Changes to a minibinder against ParG

The target is ParG from Nostocales.

Target sequence: MEEKKKPGRPSTNKDDPVYVRARVPRELHKSFKLACTEDDLVMEDVVRDLIKDWLTRRGKKNSA

Starting binder sequence: SNGPSLEEELEEVIDDLAEAARLTQRLEDSPDGDEFISILLSLVMAVLAALDNAKSDKEAIKALRAIKSATRDFIAELKAKQ

In silico complex, binder last:
């Protein structure tokens, strides 16, 4: 057993999805930063609202 | 079942993202501040993608748990950089 495929493990752990280079639209990044620095919004609140507003806009809102 | 529902798992991830956001905000003016904001928003987008792509609650919960783990690793990094 132990058929070696590649010698050693020289590569870094760059394929870790932990820090995925998700395609954050540059406009979203800019708007988020401006909201927090110029409008004194709390990032924590903005993150919560971003998720809930997105779910509502995508047609998952409760009409009841 | 005693296990968490999709809504409960989502709330836990949102709470962890909120903590990451608080820590990111304390570092927003640091040299790495823009990168931390990028990582934070990437995790948020991953949550939305998990919810949008999942075919079932079980699949969504699995994806959210991976994101929760990633978020907690990010929180640890942020704390180390305070």
């Amino acid at each position: 057993m132990e058929e070696k495929k590649k010698p050693g493990r020289p590569s870094t752990n760059k394929d870790d999805p932990v820090y995925v280079r998700a395609r954050v639209p540059r406009e979203l990044h800019k708007s988020f930063k401006l909201a927090c620095t110029e409008d004194d919004l709390v990032m924590e609140d903005v993150v919560r609202d971003l998720i809930k507003d997105w779910l509502t806009r995508r047609g998952k809102k409760n009409s009841a | 079942s005693n296990g968490p529902s999709l809504e409960e798992e989502l709330e836990e991830v949102i709470d962890d993202l909120a903590e990451a956001a608080r820590l990111t905000q304390r570092l927003e003016d640091s040299p790495d501040g823009d990168e931390f904001i990028s990582i934070l928003l990437s995790l948020v987008m991953a949550v939305l993608a998990a919810l949008d792509n999942a075919k079932s609650d079980k699949e969504a919960i699995k994806a959210l748990r991976a994101i929760k783990s990633a978020t907690r690793d990010f929180i640890a990094e942020l704390k180390a950089k305070q």

However plausible they look, the structures and binding effects described here are computed, not measured.

1. Leu41→His, in the binder's second helix, is predicted to diminish binding severely. In the starting design, our first incumbent, this leucine lies against target Val24, His29 and Phe32. With histidine there, the binder cannot be placed reliably on the target. The likely trouble is that a polar ring must shed water to enter a largely nonpolar patch, which offers little in return.

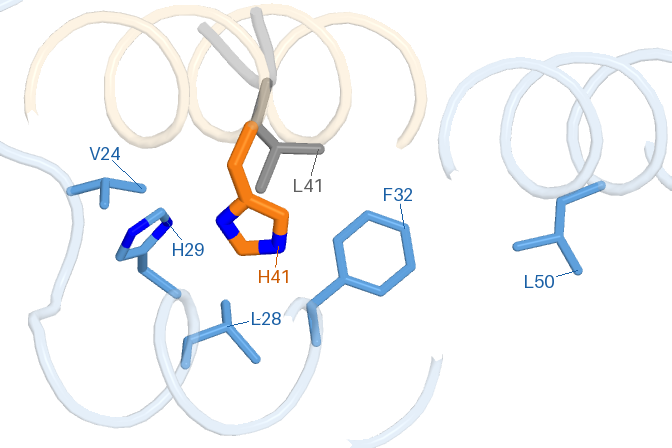
Binder Leu41→His beside target Val24, His29 and Phe32, with the old side chain gray, the new one orange and target residues blue. Dashes in these pictures mark polar contacts in a single prediction; the text follows the consensus of the predictions, so the two can differ.

2. With Leu10→Phe in the first helix, computed binding goes down. The leucine only grazes target Leu55, and the candidate has no dependable docking arrangement in which to inspect the ring. Phenylalanine may fit poorly there or disturb the binder's own helical packing, but so light a contact does not explain the loss.

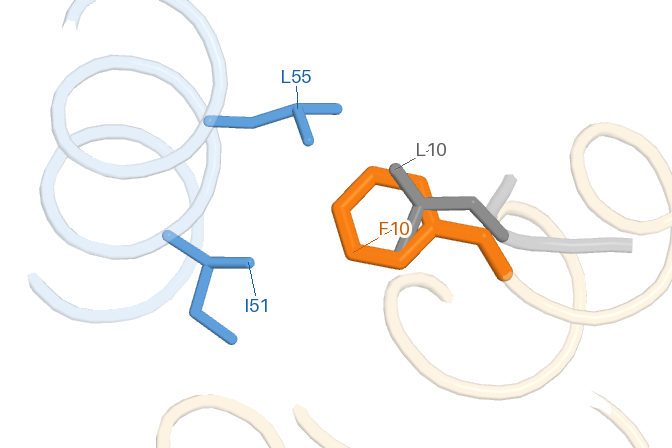
Binder Leu10→Phe near target Ile51 and Leu55.

3. Ser42→Met, in the second helix, ranks lower than the incumbent. The serine sits just within reach of target Val20, Ala22 and Val24, along a loop. Those nonpolar neighbors would seem to suit methionine, yet the modelled complex becomes uncertain. Perhaps the loop passes too close to the helix to admit a long side chain.

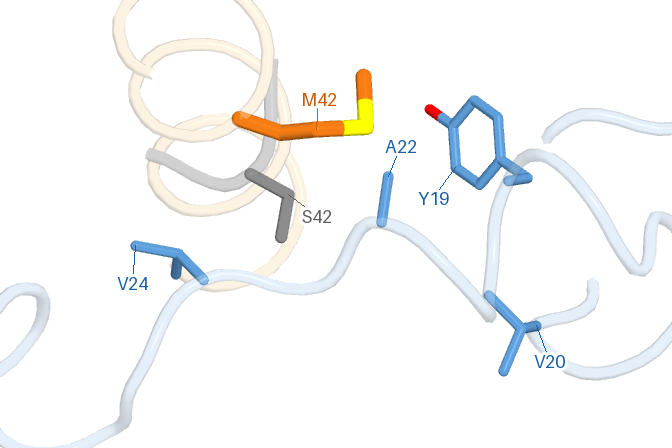
Binder Ser42→Met alongside target Val20, Ala22 and Val24.

4. Ile14→Trp makes predicted affinity fall sharply. From the first helix, the isoleucine meets target Ile51 in a simple aliphatic contact, whereas the tryptophan candidate finds no convincing position on the target. An indole is probably too bulky for this space and would hold the two helices apart.

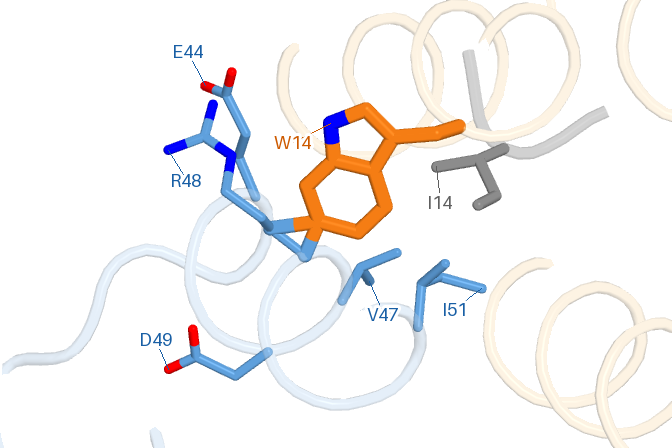
Binder Ile14→Trp facing target Val47, Arg48 and Ile51.

5. Arg22→Leu + Ile37→Met is far inferior by the score. Binder Arg22, in the first helix, forms a salt bridge with target Glu44, though it also lies near the like charge of target Arg48. Binder Ile37, in the second, nestles among target His29, Phe32, Lys33 and Met43. The candidate yields no trustworthy complex. Losing the bridge could be responsible, as could trading a branched side chain for a more flexible one.

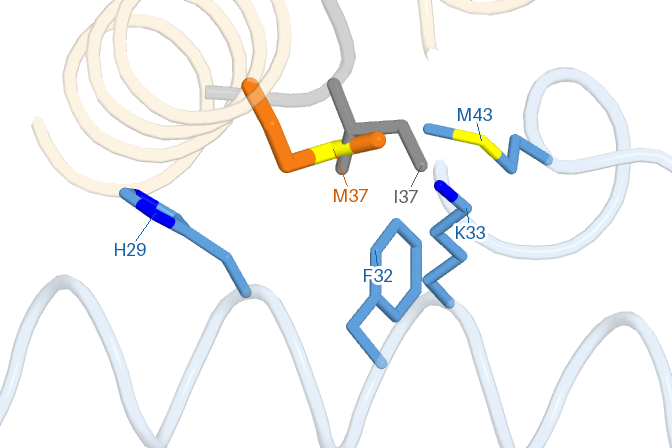
Binder Ile37→Met among target His29, Phe32, Lys33 and Met43.

6. For Arg22→Val + Ala70→Ile, computed binding goes down steeply. Again the salt bridge to target Glu44 is forfeited, and again the binder's placement is unresolved. That casts suspicion on removing binder Arg22, without isolating it. Valine is also a poor helix former, and isoleucine adds bulk in the third helix, where the small binder Ala70 rests against target Val18.

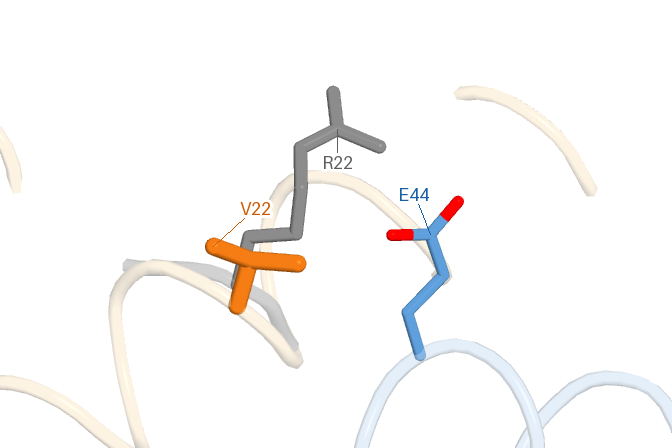
Binder Arg22→Val near target Glu44, with the candidate superimposed on the incumbent's pose.

7. Leu40→Arg ranks far below the incumbent. This second-helix leucine covers target Phe32 and Val47, in the middle of the hydrophobic face, and no credible bound arrangement emerges with arginine. Burying a positive charge against those side chains is probably too costly. The starting design remains the incumbent.

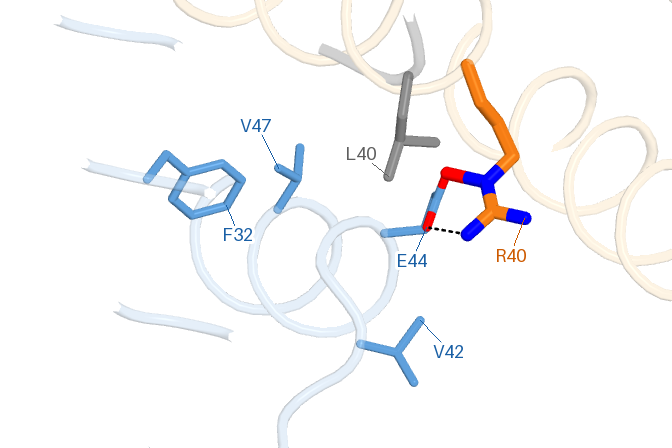
Binder Leu40→Arg next to target Phe32 and Val47.

8. Glu28→Met is predicted to boost binding, and the candidate becomes the incumbent. The glutamate, late in the first helix, leans on target Met43 without forming a salt bridge. Methionine keeps that contact and also reaches target Thr37, so an uncharged chain appears to suit the site better. Nearby, binder Leu40 takes over from binder Ile37 in touching target Met43, and binder Met45 settles against target Val24 and Pro25.

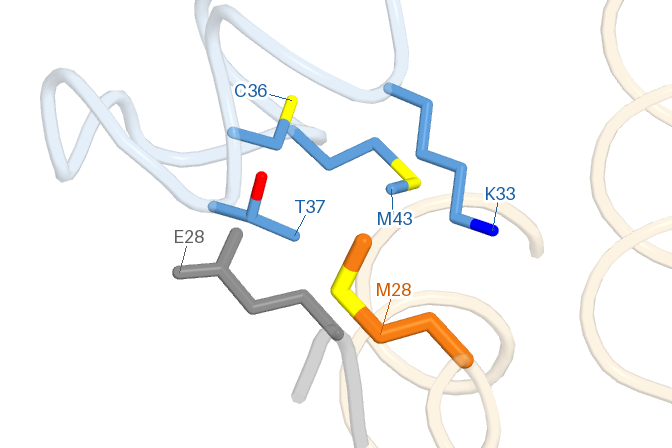
Binder Glu28→Met with target Cys36, Thr37 and Met43.

9. Predicted affinity, with Leu51→Ala, falls. In the incumbent this leucine, toward the end of the second helix, lies against target Trp54, while alanine makes no lasting contact with the target. Binder Leu10 and Ile14 pick up contacts with target Leu55 and Lys52, respectively, but these apparently cannot make up for the lost cover on the tryptophan. The leucine stays.

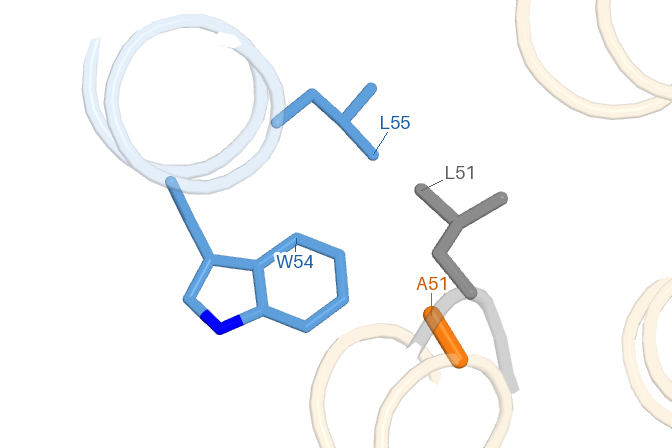
Binder Leu51→Ala beside target Trp54 and Leu55.

10. Glu11→Gln + Met45→Phe leaves computed binding essentially unchanged. Binder Glu11, in the first helix, has no persistent partner on the target, and glutamine merely brushes target Arg48. In the second helix, the phenylalanine keeps methionine's contact with target Val24 and exchanges target Pro25 for Leu28. The binder shifts, making some contacts and breaking others, including that between its Met28 and target Thr37. Gains and losses seem to cancel, and neither change is kept.

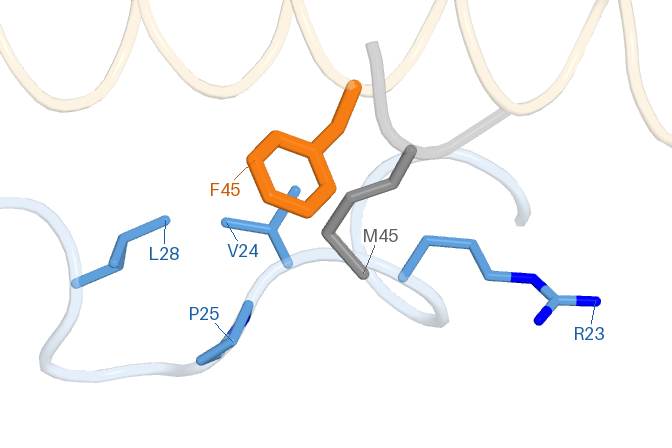
Binder Met45→Phe near target Val24, Pro25 and Leu28.

11. Ile39→Glu + Leu48→Phe is superior by the score, and both second-helix changes are carried forward. Binder Ile39 has no consistent target contact in the incumbent, whereas glutamate forms a salt bridge with Arg21 in the target's loop. The phenylalanine retains leucine's contacts with target Ile51 and Trp54 and extends to target Leu50. Charge pairing and fuller hydrophobic packing are both reasonable explanations, and this candidate cannot separate them.

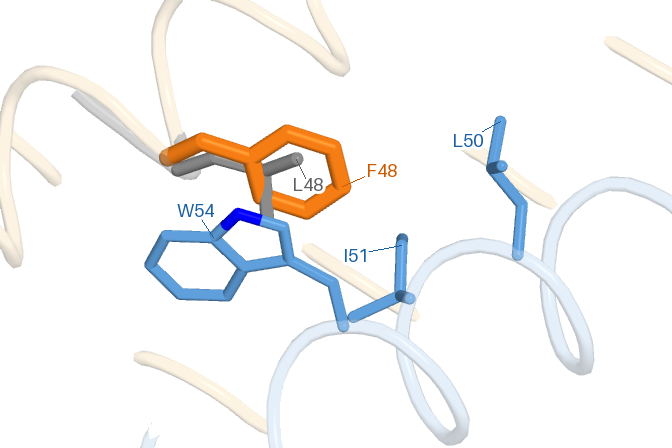
Binder Leu48→Phe against target Leu50, Ile51 and Trp54, with the previous binder superimposed on the new pose.

12. Phe48→Lys is predicted to diminish binding greatly. Lysine still lies along target Trp54 but gives up the ring's contacts with target Leu50 and Ile51, and several contacts elsewhere rearrange. A slender chain with a charged tip is presumably a poor replacement for a broad ring in this hydrophobic hollow.

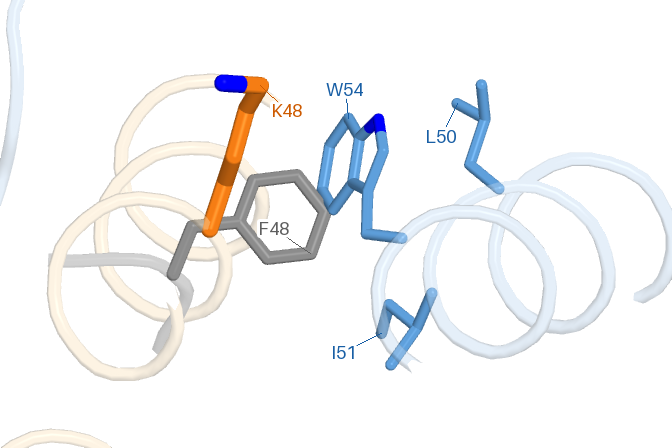
Binder Phe48→Lys with target Leu50, Ile51 and Trp54.

13. With Leu17→Phe, predicted affinity rises, giving a new incumbent. The first-helix leucine hardly reaches target Val47 and Ile51, while phenylalanine sits firmly against both, which suggests that it fills spare room between nonpolar surfaces. There are adjustments elsewhere too. Binder Ala21 and Arg22 close onto target Glu44, and binder Ser42 now uses its own backbone to hydrogen-bond with the backbone of target Ala22.

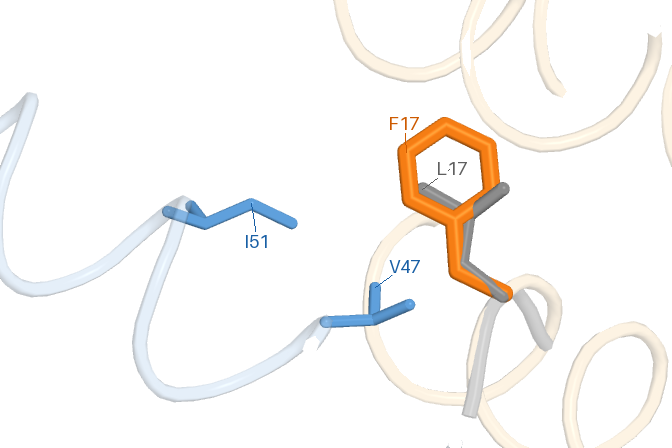
Binder Leu17→Phe facing target Val47 and Ile51.

14. Phe48→Pro ranks lower than the incumbent. Proline touches target Trp54 but not Leu50 or Ile51, and it lacks the backbone amide hydrogen that a regular helix uses. Either shortcoming could matter. New contacts from binder Leu43, Val44 and Met45 to target Arg21, Val47 and Leu28, respectively, may soften the loss.

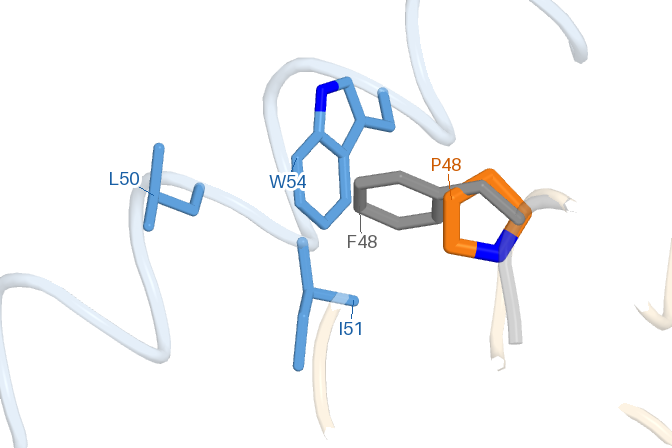
Binder Phe48→Pro beside target Leu50, Ile51 and Trp54.

15. Phe48→Leu restores the starting residue, and computed binding goes down a long way. Leucine holds on to target Ile51 and Trp54 but falls short of target Leu50. This single change shows that the phenylalanine matters in its own right in the incumbent, probably because it spans the whole patch. The contacts do not clearly explain why leucine costs more than proline.

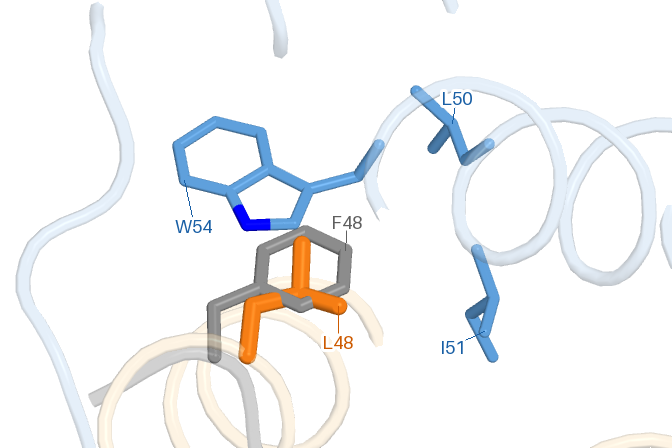
Binder Phe48→Leu against target Leu50, Ile51 and Trp54.

16. Asp15→Gln + Leu41→His is much inferior by the score. The first change removes a salt bridge from the binder's first helix to target Arg48, and the second puts a polar ring where leucine meets target Val24, His29 and Phe32. The resulting complex is too uncertain to interpret. Since the histidine alone is very damaging in the starting design, it could account for this result without any contribution from the glutamine.

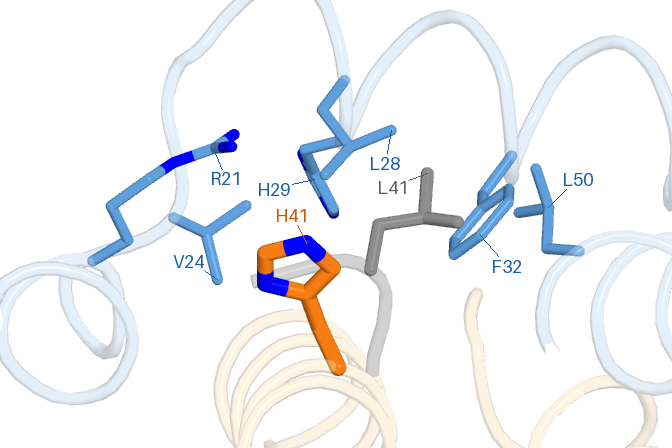
Binder Leu41→His among target Val24, Leu28, His29 and Phe32.

17. Asp15→Asn ranks about level with the incumbent and is not adopted. The salt bridge to target Arg48 dwindles to a glancing contact from the similarly sized, neutral amide. That bridge therefore seems to contribute little overall, as often happens when water can solvate both charges nearly as well as they satisfy each other.

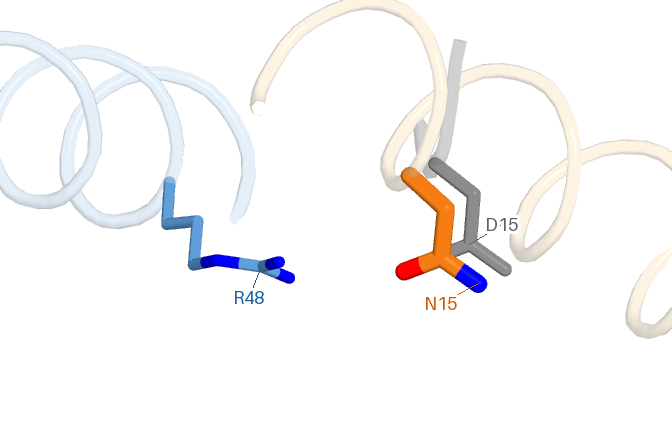
Binder Asp15→Asn near target Arg48.

18. With Ile37→Glu + Glu39→Phe, predicted affinity falls steeply. A carboxylate replaces the isoleucine that fits against target His29, Phe32 and Lys33, while the phenylalanine eliminates the salt bridge to target Arg21. No reliable binding geometry remains. Both changes look chemically mismatched to their surroundings, so the blame cannot be assigned to one.

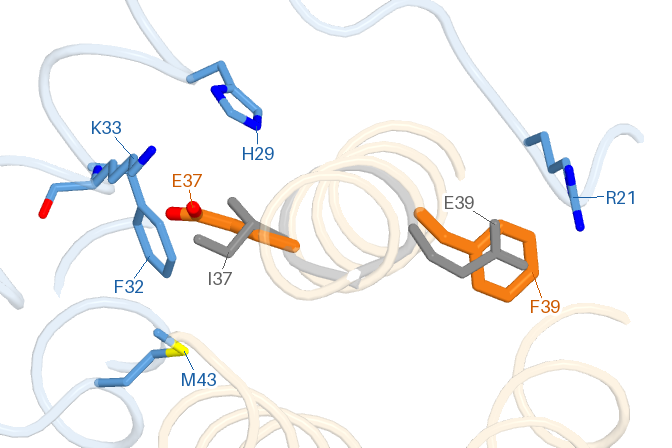
Binder Ile37→Glu + Glu39→Phe near target Arg21, His29, Phe32 and Lys33, with the candidate superimposed on the incumbent's pose.

19. Ala46→Ile is predicted to diminish binding, and the incumbent stands. The second-helix alanine tucks against target Val20 and Arg21, whereas isoleucine meets target Ala22 instead. Binder Ser42 still hydrogen-bonds to target Ala22, but no longer backbone to backbone, and binder Ile67 and Ala70 lose touch with target Val20. The larger side chain appears to nudge the target's loop out of its close fit.

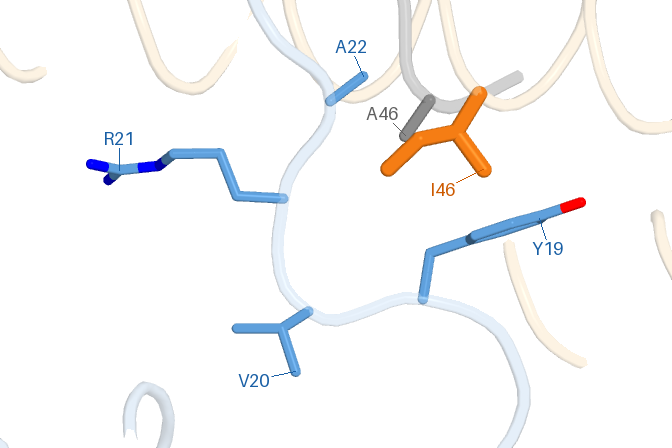
Binder Ala46→Ile alongside target Val20, Arg21 and Ala22.

The best design overall is candidate 13, which carries Leu17→Phe + Glu28→Met + Ile39→Glu + Leu48→Phe. It ranks far higher than the starting design, and its interface is predicted with confidence.

Final binder sequence: SNGPSLEEELEEVIDDFAEAARLTQRLMDSPDGDEFISELLSLVMAVFAALDNAKSDKEAIKALRAIKSATRDFIAELKAKQ

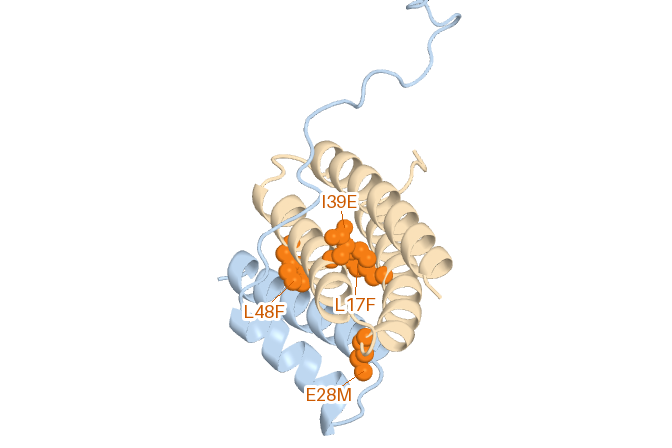
The whole final complex, with the target pale blue, the binder pale orange and the side chains that differ from the start as orange spheres.

Against ParG, the predictions chiefly favor well-fitted hydrophobic cover for the target's helices. Binder Phe48 spans target Leu50, Ile51 and Trp54, and outranks leucine, lysine and proline. Binder Phe17 adds a second ring over target Val47 and Ile51, while binder Leu51 reaches target Trp54 where alanine cannot. Around target Phe32, the preference is for aliphatic residues at binder positions 40 and 41, and probably 37, although that position is never changed alone. At binder position 28, near target Cys36 and Thr37, methionine is favored over glutamate.

Along the target's loop from Val20 to Ala22, the predictions favor small residues, as in binder Ser42 and Ala46. Binder Glu39 and Arg22 offer complementary charges to target Arg21 and Glu44 and are reasonable to keep, though neither is tested in isolation. The charge on binder Asp15 appears dispensable.

What the predictions disfavor most consistently is charge or polarity within the hydrophobic face, along with bulk where there seems to be no room for it, as with phenylalanine at binder position 10, tryptophan at 14, methionine at 42 and isoleucine at 46. A light contact alone does not mean that a larger residue will fit. The favored binder has aromatic rings at 17 and 48, leucines at 40, 41 and 51, and small side chains where the target's loop runs close.